Client: The site I am looking at has a glycine set in a helix, a spot with no side chain at all. It belongs to a TetR/AcrR family transcriptional regulator from Bacillales, possibly one domain of it, and the binder is a nanobody.

The target is: MTIRERKNAKKREDILRSAAGILSRKGYQRTTMEDIAAELLMTKGALYYYFKNKEDLMYQCHSFILSNAVDTLGKIVAVEGTVVDKLRKAIITHIDFAINEKETFNMIIKPDQTFTDDRLMTILGQREVYAAIFDQLIQQGVDNGEFHKVDVKMVRMIILGATNWIQQWYSPKGQYNQKEVSKLFSDYLLRILI

The starting nanobody is: QVQLQESGGGLVQAGGSLRLSCAASGRTFGVYMRGWFRQAPGKEREFVAAILALADRTYDADSVKGRFAISRDNAKNTVYLQMNSLKPEDTAVYYCAAGRLSYDLRSPGRYDYWGQGTQVTVSS

Here is the predicted structure of the unmutated complex.
């Protein structure tokens, strides 16, 4: 890989990381390419060198966020410890994404409402990898005796379905804060397996 | 660190077939993309195909669509590139690559680990 290719890749990543923050604060509808360029101290033309338009930048941001989520789960899987503890951390991590990144999370959950063609195929592939990490953890726990023998894919769908729905009803002004919801949900969902 | 070893390259006549293999060894945890790239003399390295490690999704360059197929064997930690209907234009060094999941799986810059390459030569 050439030095130029490495520089362009790093610059694109830096832009995506910053743009994800801007979109989280302002939302997609209120953010313009001009706003993003200004916050990054770039000319509009320089930003267009990396991204064809706002839709392209949005796609790359969501794909980048999902890739980072996969990386986070991968690190959890790689750490020493019981599979029960790893799955608990994975569930809590997922709940945190669902609550803290509601707008982005919803676009990833229903990607065919936002993305088409190759972009949709890439997002769907990344989602499949993300879900498969949960399958991998559940299977590992079954194999090592920590978990009951179960339909791995079905249990994963229950876990993700229940946790995906949290952002539809969760309110920071409600009876439970985020930490309490995460603990309760992870405790109850783990009872499917232990 | 992940180590990648290609095999299966060689000389073949136009219209023929080859199957490339890429065995991965070392710590492959966190590697979710495996791909093939190629570089012909005087040209930049270009994307050929990619496969996701835990999903059944594959991606092909338009120039090889319908002729090449990427696949994997998770038990052997190996990916394959089946190359059919080979053309002289397919002559290149073929590199396998591995990386973390990325928004741009067609870019060489998104792959962290590379093999040494295997020569494929298609004679007319």
């Amino acid at each position: 890989m050439t030095i130029r290719e490495r520089k362009n890749a790093k610059k694109r990543e830096d832009i995506l990381r910053s743009a994800a923050g801007i979109l989280s604060r302002k939302g997609y509808q209120r953010t313009t390419m001009e706003d993003i360029a200004a916050e990054l101290l770039m000319t509009k033309g320089a930003l267009y060198y990396y991204f064809k338009n706002k839709e392209d930048l949005m796609y790359q941001c969501h794909s980048f966020i999902l890739s980072n989520a996969v990386d986070t789960l991968g690190k959890i899987v790689a750490v020493e410890g019981t599979v029960v503890d790893k799955l608990r951390k994975a569930i809590i991590t997922h709940i945190d994404f669902a609550i803290n990144e509601k707008e982005t999370f919803n676009m990833i959950i229903k990607p065919d409402q936002t993305f088409t063609d190759d972009r949709l195929m890439t997002i769907l592939g990344q989602r499949e990898v993300y879900a498969a990490i949960f399958d991998q953890l559940i299977q590992q726990g079954v194999d090592n005796g920590e978990f009951h023998k179960v339909d791995v894919k079905m249990v994963r769908m229950i876990i993700l379905g229940a946790t995906n729905w949290i952002q539809q009803w969760y309110s920071p002004k409600g009876q439970y804060n985020q930490k309490e919801v995460s603990k309760l949900f992870s405790d109850y969902l783990l009872r499917i397996l232990i | 660190q992940v180590q990648l070893q290609e095999s299966g390259g060689g000389l073949v006549q136009a219209g023929g077939s080859l199957r490339l293999s890429c065995a991965a060894s070392g710590r492959t945890f966190g590697v979710y993309m495996r791909g093939w790239f190629r570089q012909a003399p005087g040209k930049e390295r270009e994307f050929v195909a990619a496969i996701l490690a835990l999903a059944d999704r594959t991606y092909d360059a338009d120039s090889v669509k319908g002729r090449f197929a990427i696949s994997r064997d998770n038990a052997k930690n190996t990916v394959y590139l089946q190359m059919n209907s080979l053309k002289p234009e397919d002559t290149a060094v073929y590199y396998c690559a591995a990386g973390r999941l990325s928004y741009d799986l067609r870019s060489p810059g998104r792959y962290d680990y590379w093999g040494q390459g295997t020569q494929v030569t298609v004679s007319s």

Consultant: That is the target's Gly125, numbering each chain sequentially, with no antibody scheme. The nanobody's CDR2 lies over that helix, CDR1 reaches the target's Val70 and Ala78, and CDR3 extends toward its Arg12. Every structure and change in binding here is computed, not measured.

Client: In the first trial, does Leu54→Phe + Tyr59→Asn make a better binder?

Consultant: No, it is predicted to be far poorer. In CDR2, Leu54 rests on the target's Ala132, while the binder's Tyr59 lies against the target's Met121 and hydrogen-bonds to its backbone. The variant has no reliable pose. Phenylalanine may crowd its spot, or asparagine may fall short, but I cannot separate them.

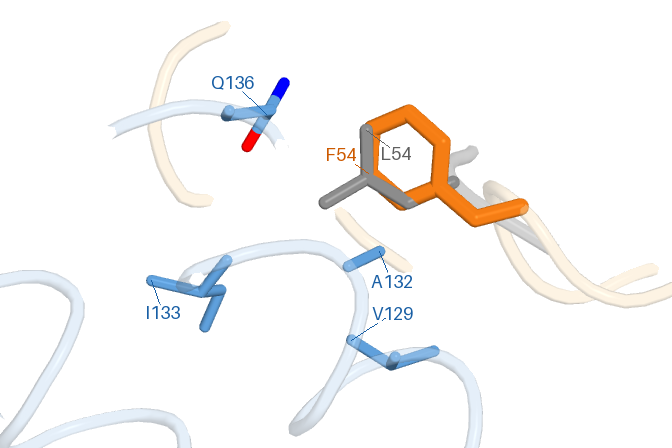
Leu54→Phe, with the old side chain gray, the new one orange, and the target's Val129, Ala132, Ile133 and Gln136 blue. Throughout, dashed lines are the polar contacts of just the one model drawn; the text goes by what most predictions agree on, which may be fewer bonds.

Client: Does Phe29→Ile + Ala55→His weaken the interaction?

Consultant: Yes, the predicted weakening is large. Phe29 in CDR1 covers the target's Ala78, and Ala55 in CDR2 sits against its Glu128. No dependable pose emerges, so losing the ring and replacing a methyl with something bulky both remain possible causes.

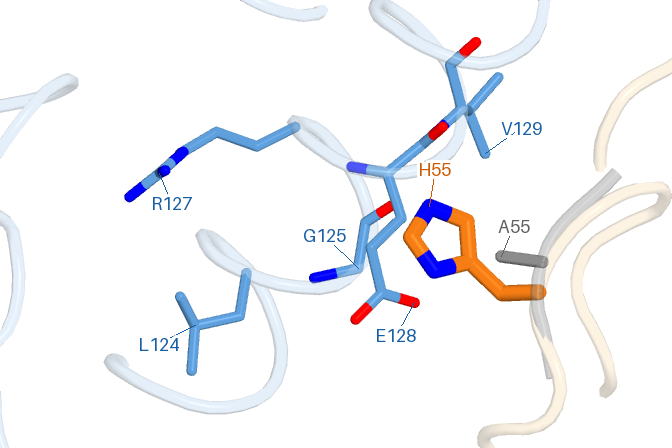
Ala55→His, overlaid on the earlier pose, near the target's Gly125, Glu128 and Val129.

Client: Suppose I claim Asp56→Ser + Tyr103→Ile binds better. Do you agree?

Consultant: I disagree; it is expected to bind worse. Position 56 in CDR2 only grazes the target's Glu128 either way. In CDR3, Tyr103 lies against the target's Arg12 and Gln60, with a backbone hydrogen bond to the target's Tyr59. Isoleucine keeps Gln60 and adds Ser63 and Thr122, but loses Arg12 and that bond, making it the likelier cause.

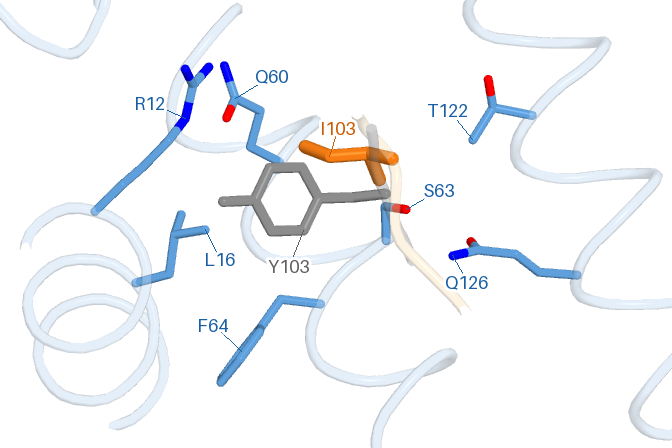
Tyr103→Ile among the target's Arg12, Gln60, Ser63 and Thr122.

Client: Is the Gly30→Leu + Arg57→Tyr version a better binder?

Consultant: Yes, it is predicted to be better, and becomes the current lead. Position 30 in CDR1 makes no lasting contact before or after. In CDR2, Arg57 lies along the target's Leu124, Gly125 and Glu128, forming a salt bridge with the last. Tyrosine gives up the bridge, keeps all three neighbours and adds Met121. A flat ring plausibly suits the surface that glycine leaves open, though Leu30 could contribute indirectly.

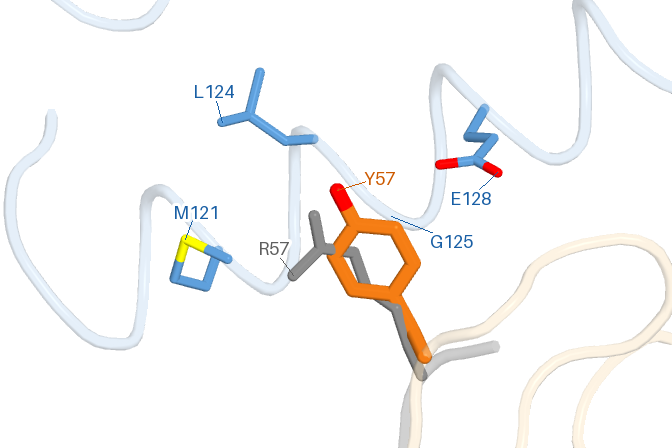
Arg57→Tyr beside the target's Met121, Leu124, Gly125 and Glu128.

Client: Does Tyr32→Phe weaken the interaction?

Consultant: No, predicted binding is essentially unaffected, so the current lead stays. Either ring at this CDR1 position meets the target's Val70, Val129 and Ile133, a hydrophobic patch with little apparent use for a hydroxyl. Elsewhere, the binder's Tyr103 gains a hydrogen bond to the target's Arg12, without evident benefit.

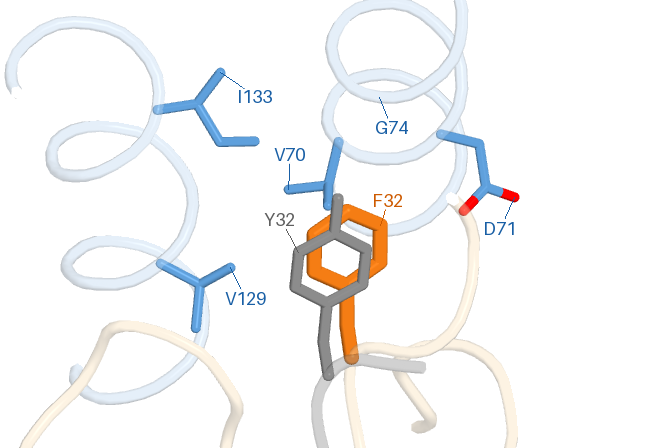
Tyr32→Phe near the target's Val70, Val129 and Ile133.

Client: I claim Leu54→Gly improves on the current lead. Agree or disagree?

Consultant: Disagree; modelled binding is worse. Leucine covers the target's Ala132, whereas glycine merely brushes Ala132 and Glu128. That probably sacrifices hydrophobic contact and may also loosen the loop.

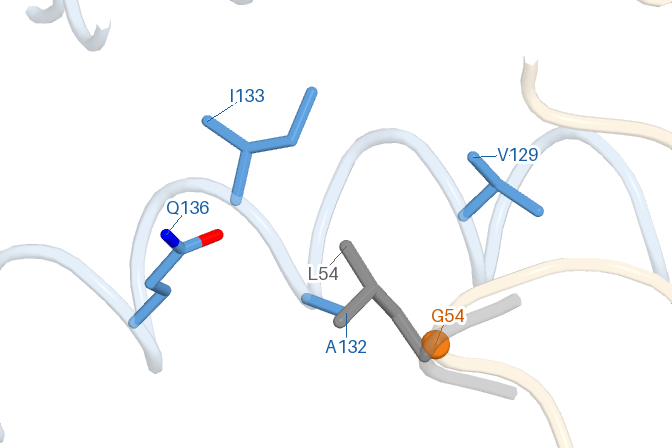
Leu54→Gly near the target's Val129, Ala132 and Ile133.

Client: Does Leu52→Asp + Arg110→Lys give a better binder?

Consultant: No, a far poorer one is predicted. Leu52 in CDR2 sits over the target's Gly125 and Val129, and Arg110 in CDR3 is close to the target's Arg12. The variant has no trustworthy pose. Lysine keeps the positive charge, so I suspect the cost of burying aspartate on a nonpolar surface, though the pairing leaves that open.

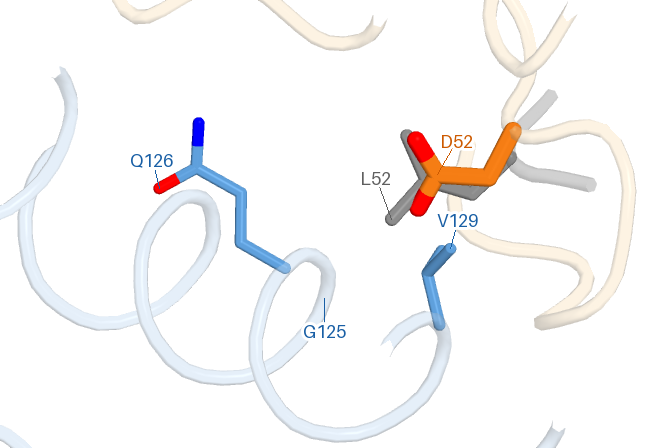
Leu52→Asp by the target's Gly125, Gln126 and Val129.

Client: Does Arg110→Gln weaken the interaction?

Consultant: No, the modelled interaction tightens, and this change joins the current lead. Arginine puts a positive charge near the target's positive Arg12, while neutral glutamine makes no lasting contact. Relief of repulsion is the likely reason, even though the binder's Tyr103 loses a hydrogen bond to the target's Gln60.

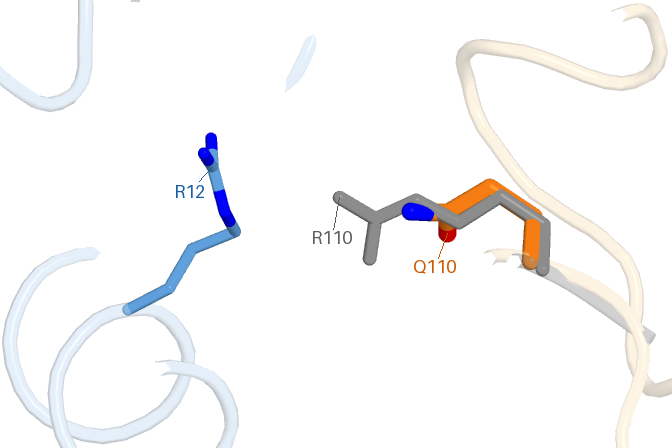
Arg110→Gln and the target's Arg12.

Client: My claim is that Tyr57→Ala + Tyr103→Ile binds better. Do you agree?

Consultant: No, it is computed to bind worse. Alanine gives up the ring's hold on the target's Met121, Leu124 and Glu128, and hardly reaches Gly125. Isoleucine still meets the target's Tyr59 and Gln60, but loses Arg12 and the backbone hydrogen bonds to Tyr59 and Ser63. The binder's own Tyr59 also loses its bond to the target's Met121. Either missing ring could be responsible.

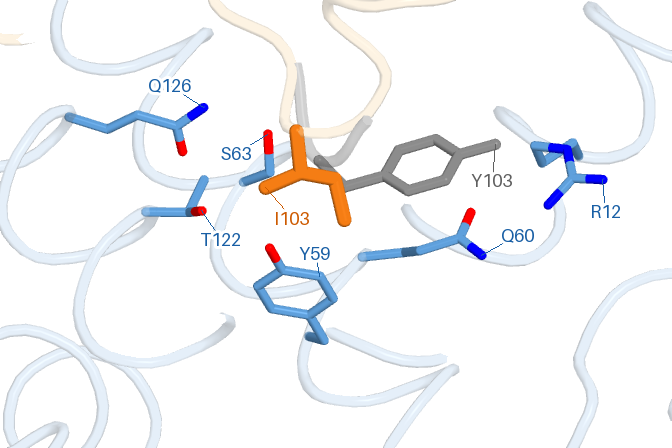
Tyr103→Ile with the target's Arg12, Tyr59, Gln60 and Ser63.

Client: Is Tyr32→Phe + Ala55→Ser better than the current lead?

Consultant: No, it is predicted to be much poorer. Phe32 keeps the target's Val70 and Val129. Ser55 gains a hydrogen bond to the target's Glu128 but loses alanine's contact with Val129, and the binder's Tyr57 slips off the target's Met121. Since Tyr32→Phe alone was neutral earlier, I suspect serine, whose hydroxyl may sit badly in this close fit.

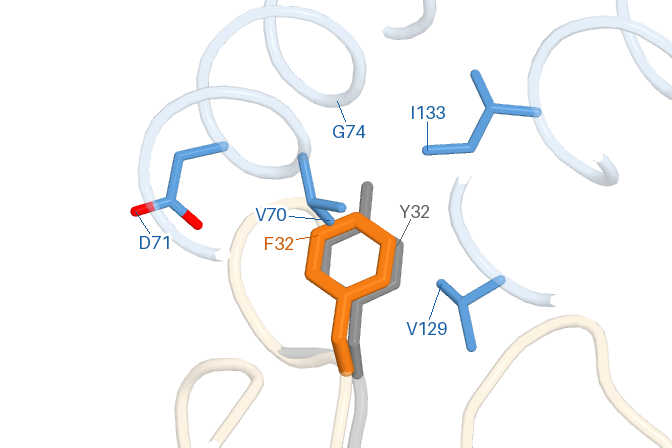
Tyr32→Phe beside the target's Val70, Gly74 and Val129.

Client: Does Phe29→Arg weaken the interaction?

Consultant: Yes, it is expected to. The ring covers the target's Ala78, which arginine scarcely reaches, and a flexible, charged chain is probably a poor partner for a methyl group. The binder's Arg100 in CDR3 also loses hydrogen bonds to the target's Ser67 and Asn68. New contacts with the target's Gly74 and Thr122 apparently do not compensate.

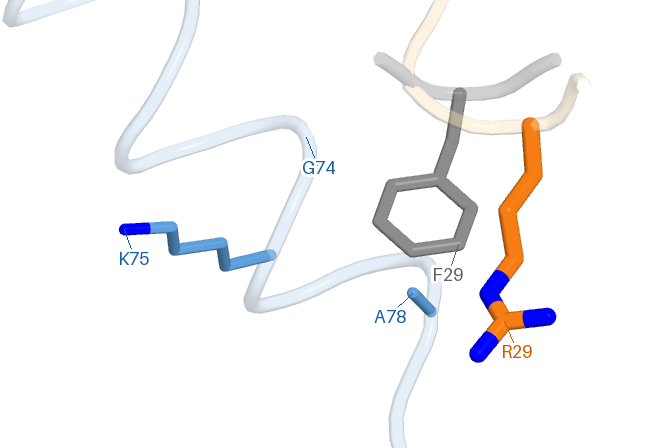
Phe29→Arg near the target's Gly74, Lys75 and Ala78.

Client: I claim Leu52→Val makes a better binder. Agree or disagree?

Consultant: Disagree; it is predicted to bind far worse. Leucine rests on the target's Gly125 and Val129, while valine, one carbon shorter, only skims them. The binder's Ala55 loses Val129 too. With no side chain on the glycine to meet it halfway, this position seems to need reach as well as hydrophobicity.

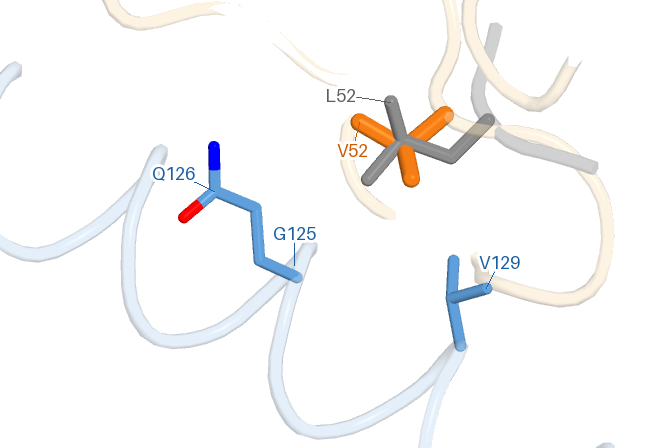
Leu52→Val facing the target's Gly125, Gln126 and Val129.

Client: Is Tyr103→Ile better on its own?

Consultant: No, predicted binding is poorer. Isoleucine contacts the target's Tyr59, Gln60, Ser63 and Thr122, but again loses Arg12 and the backbone bond to that tyrosine. The binder's Tyr59 and Ser102 also lose hydrogen bonds, to the target's Met121 and Gln126 respectively. An aromatic face can pair favorably with arginine, which a branched aliphatic chain probably cannot match.

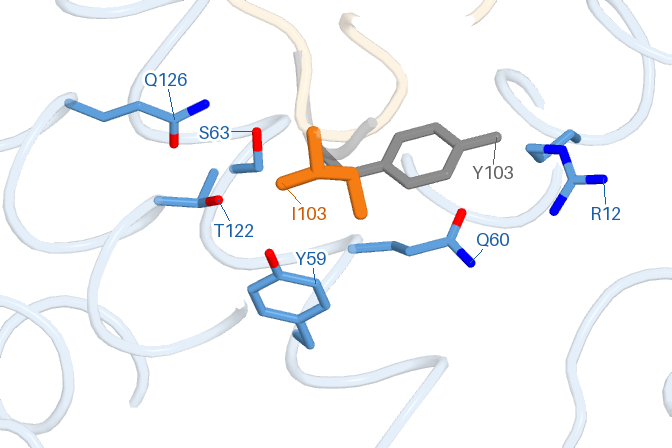
Tyr103→Ile amid the target's Arg12, Tyr59, Gln60, Ser63 and Thr122.

Client: Does Phe29→Trp weaken the interaction?

Consultant: No, the computed interaction is about the same, and Phe29 stays. Tryptophan covers the target's Ala78 as phenylalanine does, and the binder's Arg100 sits more snugly against the target's Asp71. The larger ring seems to fit without finding another partner.

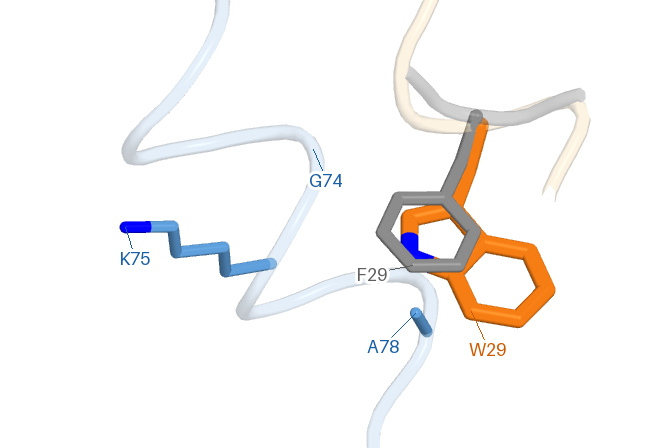
Phe29→Trp beside the target's Gly74, Lys75 and Ala78.

Client: Would you agree that Tyr103→Phe binds better?

Consultant: I would not; it is predicted to be about equal, and is not carried forward. Phenylalanine keeps the target's Arg12, Tyr59 and Gln60, along with both backbone hydrogen bonds. Set beside isoleucine, this suggests the ring matters and the hydroxyl is dispensable.

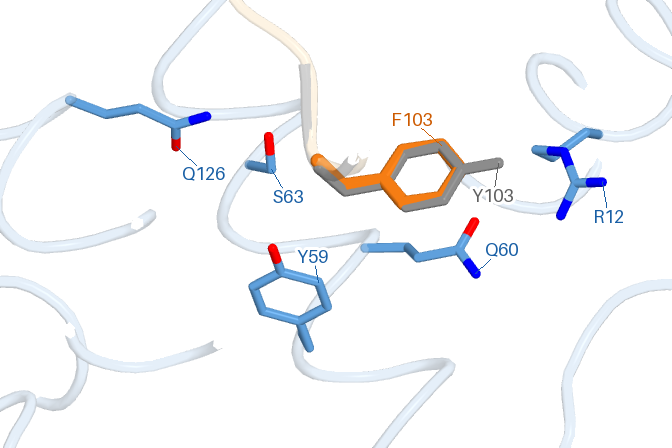
Tyr103→Phe with the target's Arg12, Tyr59, Gln60 and Ser63.

Client: Is Tyr32→Phe alone an improvement on the current lead as it now stands?

Consultant: No, they are on par in the predictions, so Tyr32 stays. Phenylalanine keeps the target's Val70 and Val129 and adds Ile133, while the binder's Ala55 loses Val129. This points more firmly to Ser55 in the earlier pair, at least in that combination.

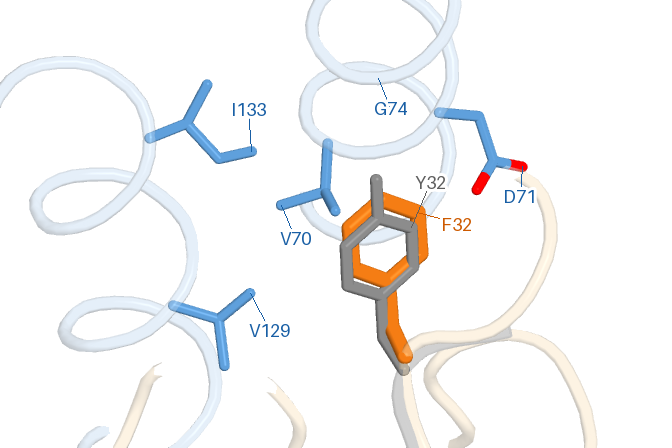
Tyr32→Phe against the target's Val70, Val129 and Ile133.

Client: Does Leu54→Val + Ala55→Gly weaken the interaction?

Consultant: Yes, the predicted loss is large. Leu54 now spans the target's Ala132 and Ile133; valine keeps Ala132 but trades Ile133 for Glu128 and Val129. Gly55 loses Val129 and only grazes Glu128. The pose shifts, and the binder's Arg100 and Leu101 lose their hydrogen bonds to the target's Ser67, with Arg100 also losing Asn68. Shrinking both neighbours may unseat CDR2 and pull CDR3 along, though neither change is isolated.

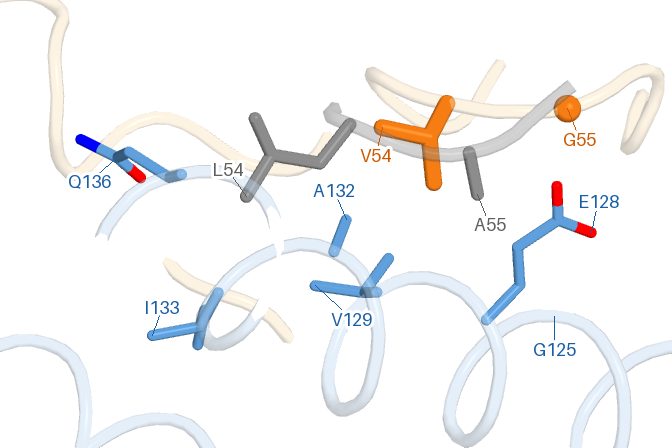
Leu54→Val + Ala55→Gly along the target's Glu128, Val129, Ala132 and Ile133.

Client: I claim Leu52→Phe + Tyr57→Phe is a better binder. Agree or disagree?

Consultant: Disagree; expected binding is about equal, so the current lead stands. Phe52 keeps the target's Gly125 and Val129 and adds Gln126, and Phe57 keeps all four of tyrosine's partners. Position 52 appears to have room for a ring, and 57 little need of a hydroxyl, although the effects could offset each other.

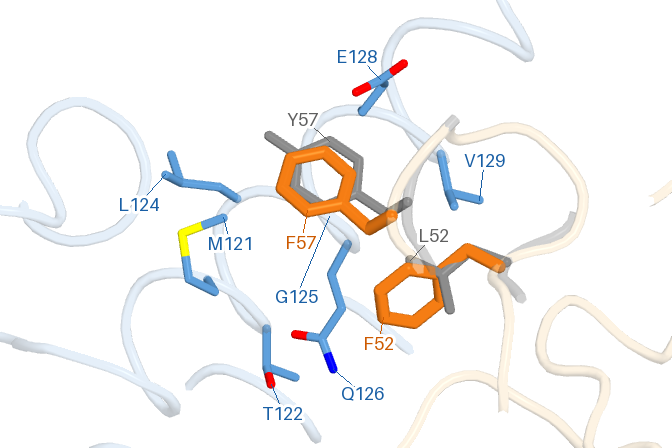
Leu52→Phe + Tyr57→Phe over the target's Met121, Leu124, Gly125, Gln126, Glu128 and Val129.

Client: Which design is best overall?

Consultant: The one carrying Gly30→Leu + Arg57→Tyr + Arg110→Gln. It is predicted to bind far better than the start, with a confidently modelled interface.

Its sequence is: QVQLQESGGGLVQAGGSLRLSCAASGRTFLVYMRGWFRQAPGKEREFVAAILALADYTYDADSVKGRFAISRDNAKNTVYLQMNSLKPEDTAVYYCAAGRLSYDLRSPGQYDYWGQGTQVTVSS

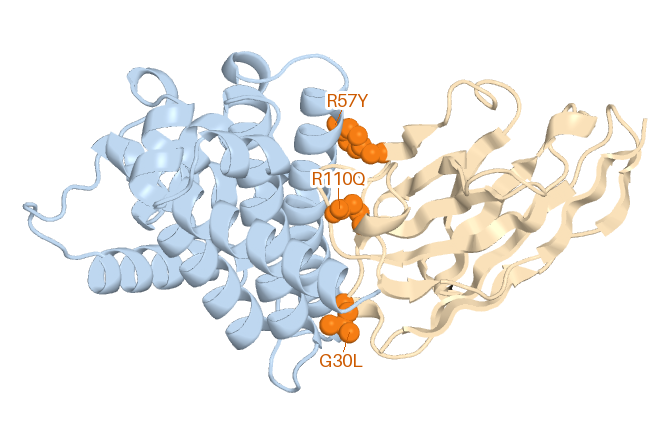
The whole final complex, with the target pale blue, the binder pale orange and the side chains that differ from the start as orange spheres.

Client: What does this target want from a binder?

Consultant: The predictions favor hydrophobic cover for the helix around its Gly125. In the binder's CDR2, that means leucine or possibly phenylalanine at 52, leucine at 54, alanine at 55 and an aromatic ring at 57, although the evidence for 55 and 57 comes from paired changes. In CDR1, they favor rings at 29 and 32, over the target's Ala78 and its two valines. In CDR3, they favor a ring at 103 against the target's Arg12, and a neutral residue at 110.

The binder's Tyr59, Arg100, Leu101 and Ser102 supply hydrogen bonds, with Arg100 also forming a salt bridge to the target's Asp71, but none is tested alone. The predictions argue against shortening 52 or 54, putting arginine at 29, swapping the ring at 103 for isoleucine, or leaving a positive charge at 110 beside the target's Arg12.